# Mutations in a minibinder against a Paenibacillus RimI-like enzyme

An arginine on a target loop, surrounded by acidic binder side chains, was the most distinctive residue of the starting interface. The target was the ribosomal protein S18 acetylase RimI-like enzyme from Paenibacillus, and the binder was a three-helix protein of 74 residues. All structures were predicted by computer, and all outcomes were calculated from their interfaces rather than measured.

Target sequence: MAVSVSIRPRSPRQDDSAILQLIRDEIIPYSYLYSLQDAPTQDELRKRLDLGATYSAVFPSTSKPYGFVHAVAQGHLLYVDLLAVLPSCRKRGAGRLLMENAESYGIAVGCQEALLFVDEGNDAARRFYEKLGYRVTGFSDRVRCYEMRKPFSGFGVLGMSRRTRRG

Starting binder sequence: DDDDDEVDEYLLFEFLLSMGIEVTEESLARGREVFEQFADLAEELRAVSPEDEAEREYLKEQMRRLIRQFLREN

Predicted complex (target, then binder):
Amino acid sequence: MAVSVSIRPRSPRQDDSAILQLIRDEIIPYSYLYSLQDAPTQDELRKRLDLGATYSAVFPSTSKPYGFVHAVAQGHLLYVDLLAVLPSCRKRGAGRLLMENAESYGIAVGCQEALLFVDEGNDAARRFYEKLGYRVTGFSDRVRCYEMRKPFSGFGVLGMSRRTRRG
Amino acid sequence: DDDDDEVDEYLLFEFLLSMGIEVTEESLARGREVFEQFADLAEELRAVSPEDEAEREYLKEQMRRLIRQFLREN
Repeated sequence: MAVSVSIRPRSPRQDDSAILQLIRDEIIPYSYLYSLQDAPTQDELRKRLDLGATYSAVFPSTSKPYGFVHAVAQGHLLYVDLLAVLPSCRKRGAGRLLMENAESYGIAVGCQEALLFVDEGNDAARRFYEKLGYRVTGFSDRVRCYEMRKPFSGFGVLGMSRRTRRG
Repeated sequence: DDDDDEVDEYLLFEFLLSMGIEVTEESLARGREVFEQFADLAEELRAVSPEDEAEREYLKEQMRRLIRQFLREN
């Protein structure tokens, strides 16, 4: 059964309450870096979101966020910083479409590849990114995480429209 | 190894972003040493017995001090 997924740029006043809750519930408990420091304040999280591009997956009827992606363009590299989808809303394709929006943003501003990190023990996330064309390109022994990358080759400025299933 | 240093170079980006700091040539230069010290302390903390609460708290306090000083400067 196909489910319609509605994705739009973040609207801070409308979205941030739900986005911050997703960060607290779905990201912070699994973040190695946050485990080594005090919990971030709301202001620190909003500053993080303000440093890049954020897209929200929203319920059509209420426009309420149930997922988001945050990415930062730095030169030719798009850092995919945060991605979360409410567990009860997974398997609707929202995660894939959120990533496509972040990647399209990166291409539009001149990025040539995306980069992200996955903690060593998060096999589900690693498999998800592999299906989207990311490959493991390194590992950090000190913080125990994988570096994963996806090149934006061969599709031009218009193009994430043709995705390869094998990466 | 040089490959490990390259991966850690990009982890510095995540480190700065986690603190709400814009990634620029200046913040990368200022944050490099703090990140290295933080990462070394994280490695030391991982090696300490979970039951050694005093040593774990000491290391965590050192990591907290590094972050607080870096935030005051940036």

Binder helix 1 lay mainly across the target's strands, helix 2 reached the loop bearing that arginine, Arg142, and helix 3 met target Leu36 and Asp38. Each design was made by mutating the best design so far and was compared with it.

1. The first design had asparagine in place of Tyr10, a helix 1 residue that rested against target Leu77, Leu115 and Phe117. It ranked higher than the starting binder and was carried forward. Asn10 still touched Leu115 and Phe117 and added hydrogen bonds to target Tyr79 and Glu147. The short amide probably suited these polar groups better than the bulky ring had.

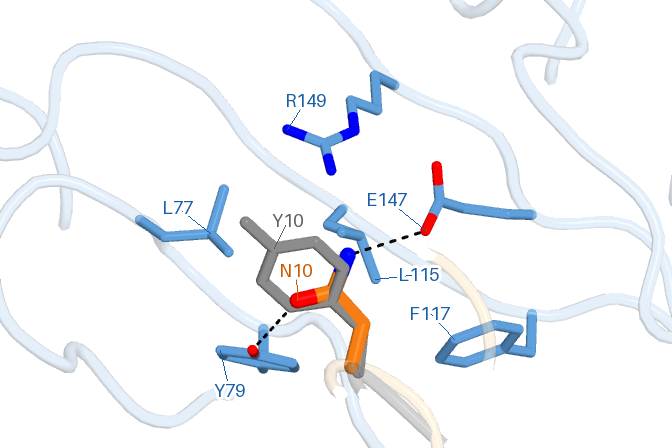
Asparagine (orange) in place of binder Tyr10 (gray), with target residues including Tyr79, Leu115, Phe117 and Glu147 in blue. The close-ups each come from a single predicted structure, whose polar contacts are dashed; the text goes by what most predictions agree on, which may be fewer bonds.

2. Methionine was put in place of Glu14, which lay in helix 1 against target Tyr79 and Phe117, near the like charge of target Asp81. The rank was essentially unchanged, and Glu14 stayed. Methionine touched all three residues without the repulsion, but binder Val7 and Asp8 lost contact with target Ser140, which may have offset any benefit.

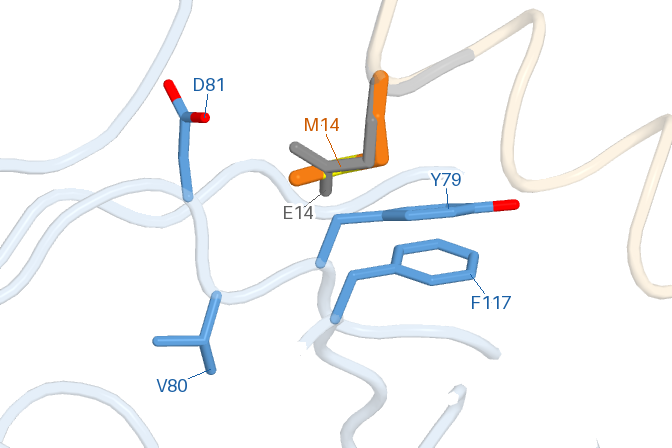
Methionine in place of binder Glu14, beside target Tyr79, Asp81 and Phe117.

3. This design combined leucine in place of Val7 with phenylalanine in place of Arg46. In helix 1, Val7 had touched target Gly138, Ser140 and Glu147. In helix 2, Arg46 had hydrogen-bonded to the backbone of target Asp141 and Arg142 and formed a salt bridge with Asp141, while lying against positively charged target Arg144. The pair was predicted to boost binding, and both mutations were kept. Leu7 met target Phe139, Ser140 and Glu147, and Phe46 leaned on Arg144. The longer reach of leucine or relief of the repulsion between arginines could have helped, but neither mutation was tested alone.

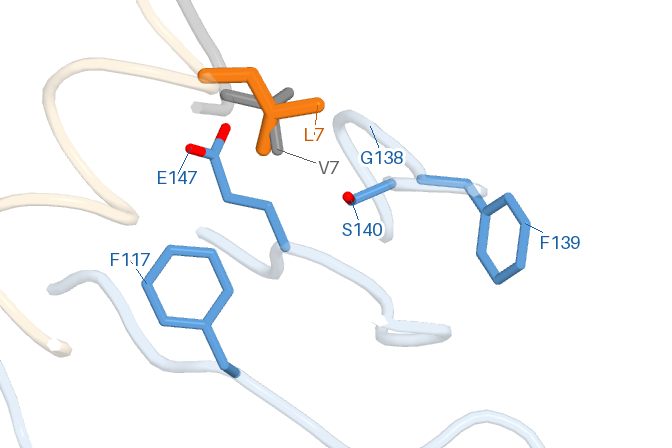
Leucine in place of binder Val7, with target Gly138, Phe139, Ser140 and Glu147.

4. Aspartate in place of Phe46 was paired with tyrosine in place of Met63, in helix 3. The old residues had touched target Arg144 and Leu36, respectively. The predicted effect was negative, and neither mutation was retained. Asp46 formed a salt bridge with Arg144, and Tyr63 reached target Gln37 as well as Leu36. These contacts did not explain the decline, although a salt bridge often fails to repay the cost of removing water from its charges.

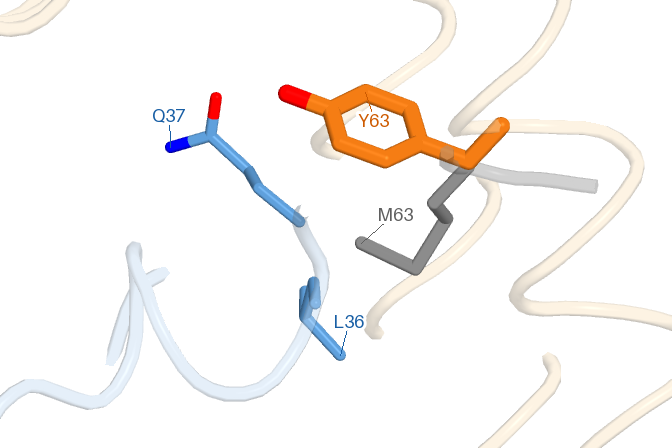
Tyrosine in place of binder Met63, next to target Leu36 and Gln37.

5. Tyrosine in place of Asn10 and arginine in place of Phe46 restored two starting residues. Asn10 had hydrogen-bonded to target Tyr79 and Glu147, and Phe46 had rested on target Arg144. The design ranked far lower and was dropped. Tyr10 touched target Leu77, Leu115, Phe117 and Arg149 but lacked those hydrogen bonds, while Arg46 again bonded to the target backbone. Binder Glu14 also lost a salt bridge that it had by then formed with target Arg48. The result supported the value of Asn10 without separating the two positions.

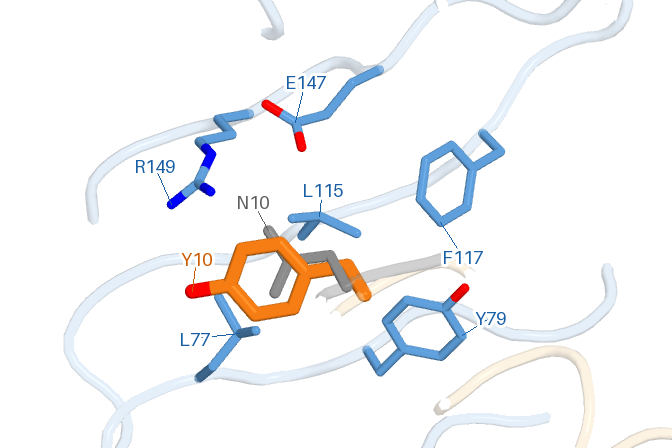
Tyrosine in place of binder Asn10, among target Leu77, Tyr79, Leu115, Phe117, Glu147 and Arg149.

6. Helix 1 received glutamine in place of Phe13 and isoleucine in place of Leu17. Phe13 had contacted target Val72, Gln74 and Tyr79, and Leu17 had contacted Val72. This was a better predicted binder and became the best design so far. Gln13 lay against Tyr79 and hydrogen-bonded to it, while Ile17 fitted against target Val72, Tyr79 and Asp81. An amide and a branched hydrocarbon plausibly complemented the partly polar, partly nonpolar tyrosine, though their separate contributions were unknown.

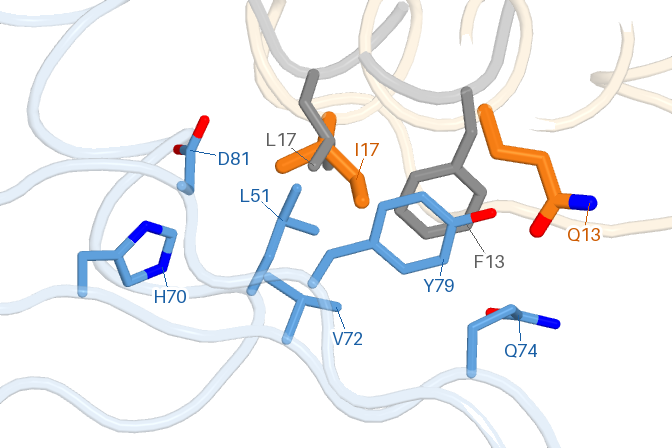
Glutamine in place of binder Phe13 and isoleucine in place of Leu17, with target Val72, Gln74, Tyr79 and Asp81.

7. Helix 2 received tyrosine in place of Phe35, which had only grazed target Arg142, and aspartate in place of Phe46, the partner of target Arg144. The design ranked far worse and was set aside. It could not be placed reliably on the target, so its contacts were unknown. Both designs with Asp46 had fallen in rank, suggesting a preference for phenylalanine, but each carried a second mutation.

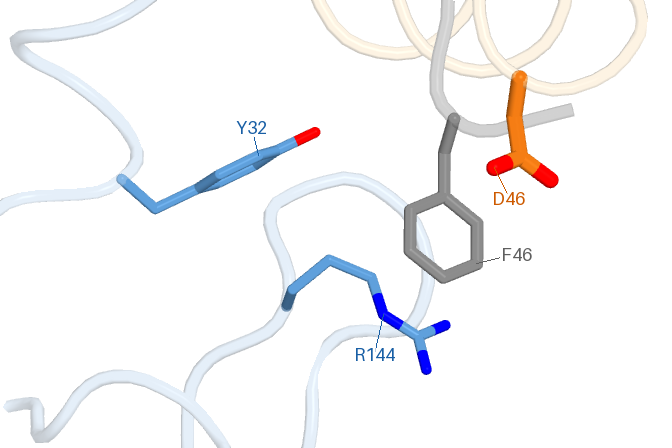
Aspartate in place of binder Phe46, overlaid on the earlier pose near target Tyr32 and Arg144.

8. Leucine in place of Ile21 accompanied glutamine in place of Glu43. Ile21, in the loop after helix 1, had brushed target Leu51, and Glu43, in helix 2, had lain against target Arg142. The predicted effect was strongly negative, and both mutations were discarded. No dependable binding arrangement emerged. Removing a negative charge beside Arg142 may have mattered, as may altering the binder's loop.

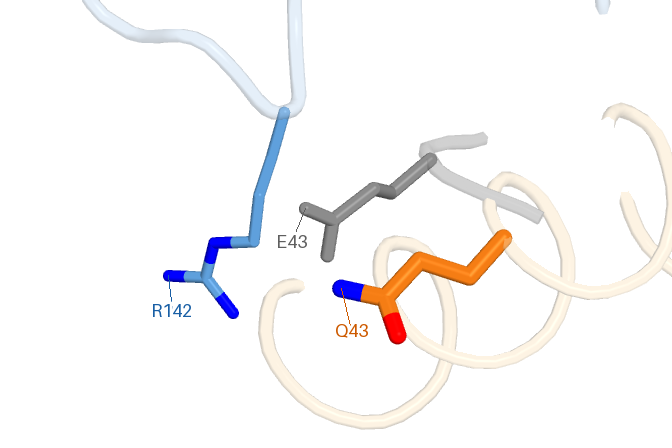
Glutamine in place of binder Glu43, superimposed on the earlier pose beside target Arg142.

9. The mutations were glutamine in place of Ser18, in helix 1, and valine in place of Ala42, in helix 2. Ser18 had made marginal contact with target Tyr34 and Arg48, as had Ala42 with target Tyr32, Leu36 and Arg142. The design ranked lower and was not kept. Gln18 settled against Tyr34 and Arg48, and Val42 against target Val143. However, the salt bridges from binder Asp8 to Arg142 and binder Glu14 to Arg48 disappeared, perhaps outweighing the added packing.

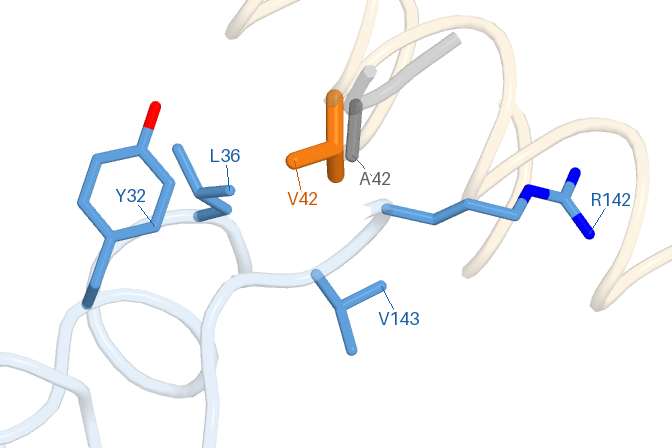
Valine in place of binder Ala42, with target Tyr32, Leu36, Arg142 and Val143.

10. Arginine in place of Glu6 was tested with leucine in place of Arg64. Glu6, in helix 1, had formed a salt bridge with target Arg149, while Arg64, in helix 3, had paired with target Asp38 and touched target Gln37. The result was a far poorer predicted binder and went no further. Its position on the target was uncertain. Both mutations removed a complementary charge, and Arg6 might also have repelled Arg149.

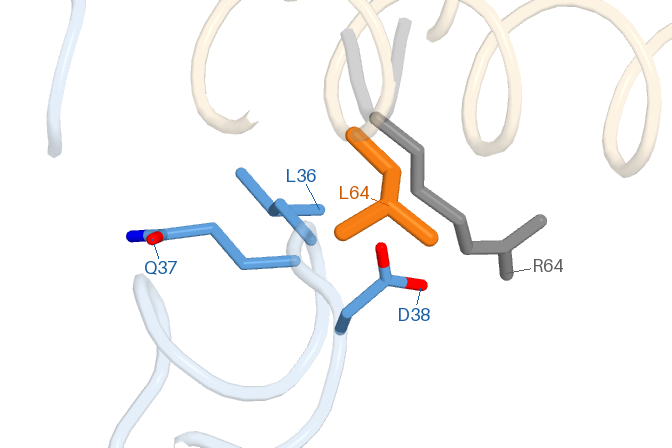
Leucine in place of binder Arg64, laid onto the earlier pose near target Leu36, Gln37 and Asp38.

11. This design had aspartate in place of Phe35 and glutamine in place of Leu71, in helix 3. The old residues had only skimmed target Arg142 and Glu44, respectively. It ranked far lower and was discarded. The prediction gave no trustworthy complex, and such slight earlier contacts did not explain the loss. One or both hydrophobic residues may have supported the binder's own fold.

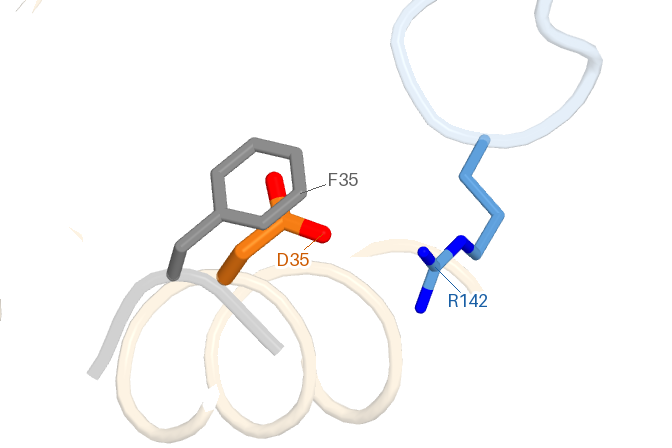
Aspartate in place of binder Phe35, overlaid on the earlier pose with target Arg142.

12. Glutamate in place of Ile17 came with serine in place of Glu43. Ile17 had sat against target Val72, Tyr79 and Asp81, and Glu43 against target Arg142. Together the mutations were predicted to diminish binding greatly, and neither was adopted. The binder's placement was unresolved. A carboxylate would probably be ill suited between nonpolar Val72 and acidic Asp81, although losing Glu43 could also have contributed.

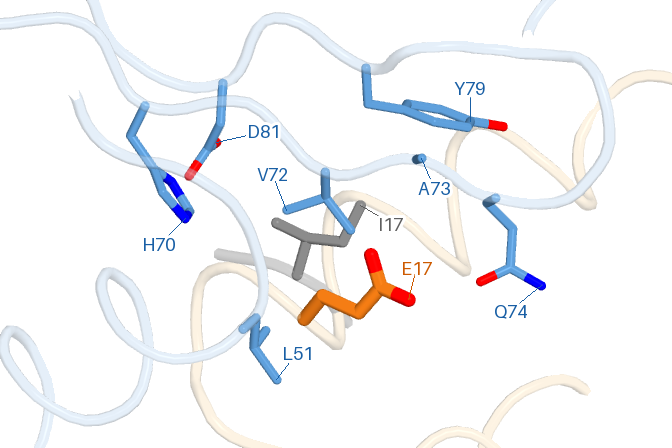
Glutamate in place of binder Ile17, superimposed on the earlier pose among target Val72, Tyr79 and Asp81.

13. Lysine was introduced in place of Leu71, which had scarcely reached target Glu44. The predicted effect was neutral, so Leu71 remained. Lys71 formed a salt bridge with Glu44, but the one between binder Arg64 and target Asp38 was lost, apparently an even trade. Leucine was thus not essential here, which made Asp35 the likelier cause of the decline in design 11.

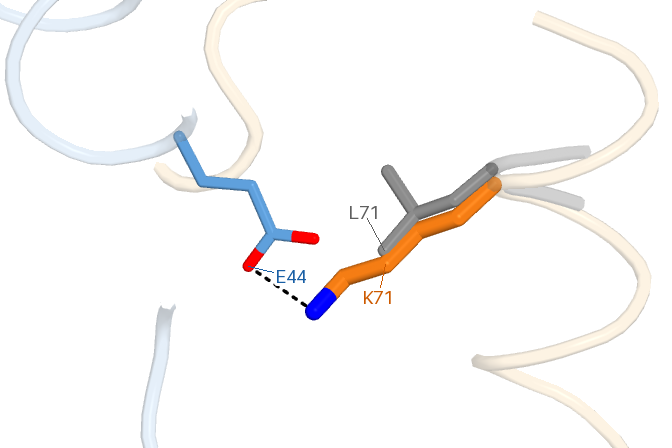
Lysine in place of binder Leu71, beside target Glu44.

14. Lysine in place of Glu22 was combined with threonine in place of Asp40. Glu22, a loop residue, had lightly touched target Leu51, and Asp40, in helix 2, had formed a salt bridge with target Arg142. The design ranked about the same and was not carried forward. Each new residue made only glancing contact with the same neighbour. The Asp40 bridge seemed dispensable, perhaps because binder Asp8 and Glu36 still engaged Arg142.

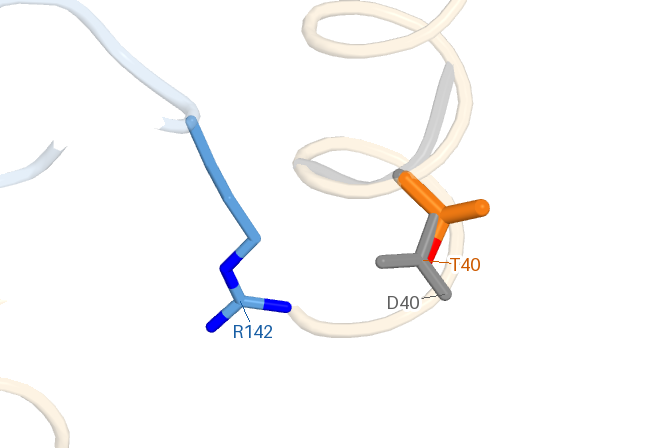
Threonine in place of binder Asp40, next to target Arg142.

15. The binder received aspartate in place of Glu14 and arginine in place of Glu43. Glu14 had paired with target Arg48 and touched target Tyr79 and Phe117, close to Asp81, while Glu43 had adjoined target Arg142. The design ranked far worse, and both glutamates stayed. No reliable interface was obtained. The shorter aspartate may have fallen short of Arg48, or Arg43 may have repelled Arg142.

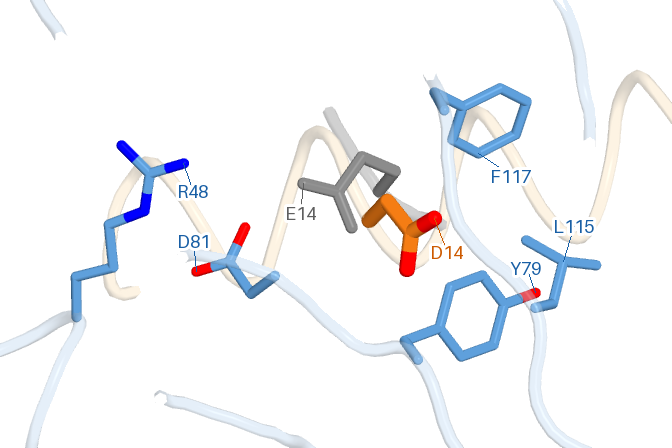
Aspartate in place of binder Glu14, laid onto the earlier pose with target Arg48, Tyr79, Asp81 and Phe117.

16. Helix 1 carried glutamate in place of Asp8, a salt-bridge partner of target Arg142, and tyrosine in place of Ser18, which had grazed target Tyr34 and Arg48. This was a poorer predicted binder and was dropped. Glu8 preserved the bridge, while Tyr18 lay against Tyr34 and made a backbone hydrogen bond with Arg48. As in design 9, a larger residue at position 18 coincided with loss of the bridge from binder Glu14 to Arg48, a possible shared cause.

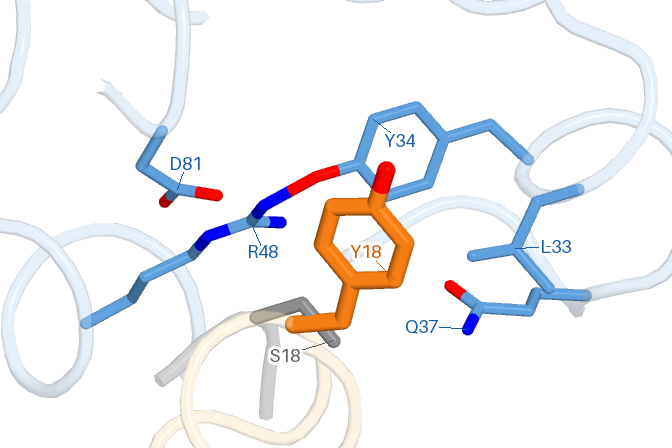
Tyrosine in place of binder Ser18, with target Leu33, Tyr34, Gln37 and Arg48.

17. Glutamine in place of Ser18 was paired with methionine in place of Phe38. Ser18 had bordered target Tyr34 and Arg48, and Phe38, in helix 2, had rested on target Leu36 and Gln37. The design ranked far lower and was not retained. Its binding geometry could not be established. Because Gln18 had allowed a defined complex in design 9, loss of the Phe38 ring was a plausible cause, though not an isolated one.

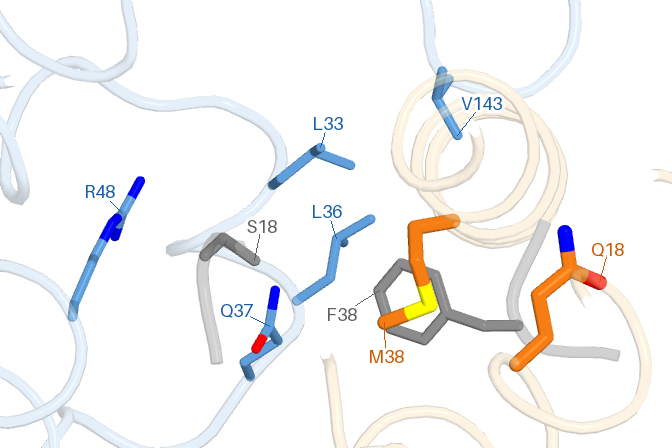
Methionine in place of binder Phe38 and glutamine in place of Ser18, overlaid on the earlier pose near target Leu36, Gln37 and Arg48.

Design 6 was the best overall, carrying Leu7, Asn10, Gln13, Ile17 and Phe46. It ranked far higher than the starting binder, and its interface was predicted with confidence.

Final binder sequence: DDDDDELDENLLQEFLISMGIEVTEESLARGREVFEQFADLAEELFAVSPEDEAEREYLKEQMRRLIRQFLREN

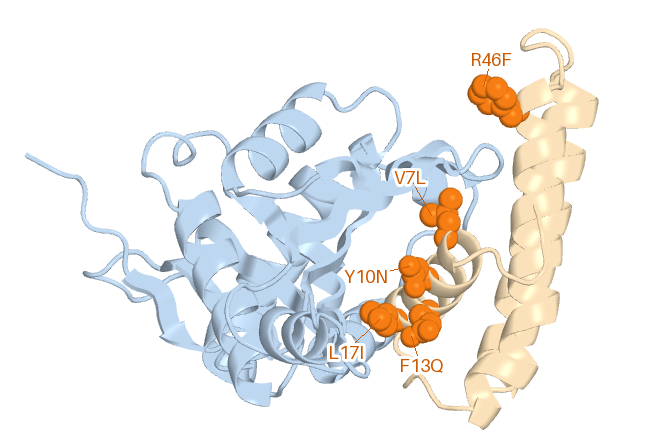
The final complex, with the target in pale blue, the binder in pale orange and side chains that differ from the start as orange spheres.

Against the target's strands, the predictions favored a helix 1 that mixed amides with aliphatic side chains. The clearest case was binder Asn10, hydrogen-bonded to target Tyr79 and Glu147. Binder Gln13 and Ile17, favored as a pair, also converged on Tyr79, while binder Leu7 and Leu11 packed near target Phe139 and Phe117, respectively. Elsewhere, the favored design set binder Phe46 against target Arg144, and binder Phe38 and Met63 against target Leu36.

Around this packing, the predictions favored complementary charges. Binder Glu6 and Glu14 met target Arg149 and Arg48, respectively; binder Asp8, Glu36 and Glu43 flanked target Arg142; and binder Arg64 and Arg68 faced target Asp38. Binder positions 22, 40 and 71 tolerated some change, and position 14 accepted methionine in an early design. The changes to avoid, all inferred from paired mutations, were acidic residues at binder positions 17, 35 or 46, a shorter acid at 14, larger residues at 18, replacement of Phe38 or Glu43, and loss of the charge pairs at 6 and 64. Added contacts were not favored when they came at the expense of existing salt bridges.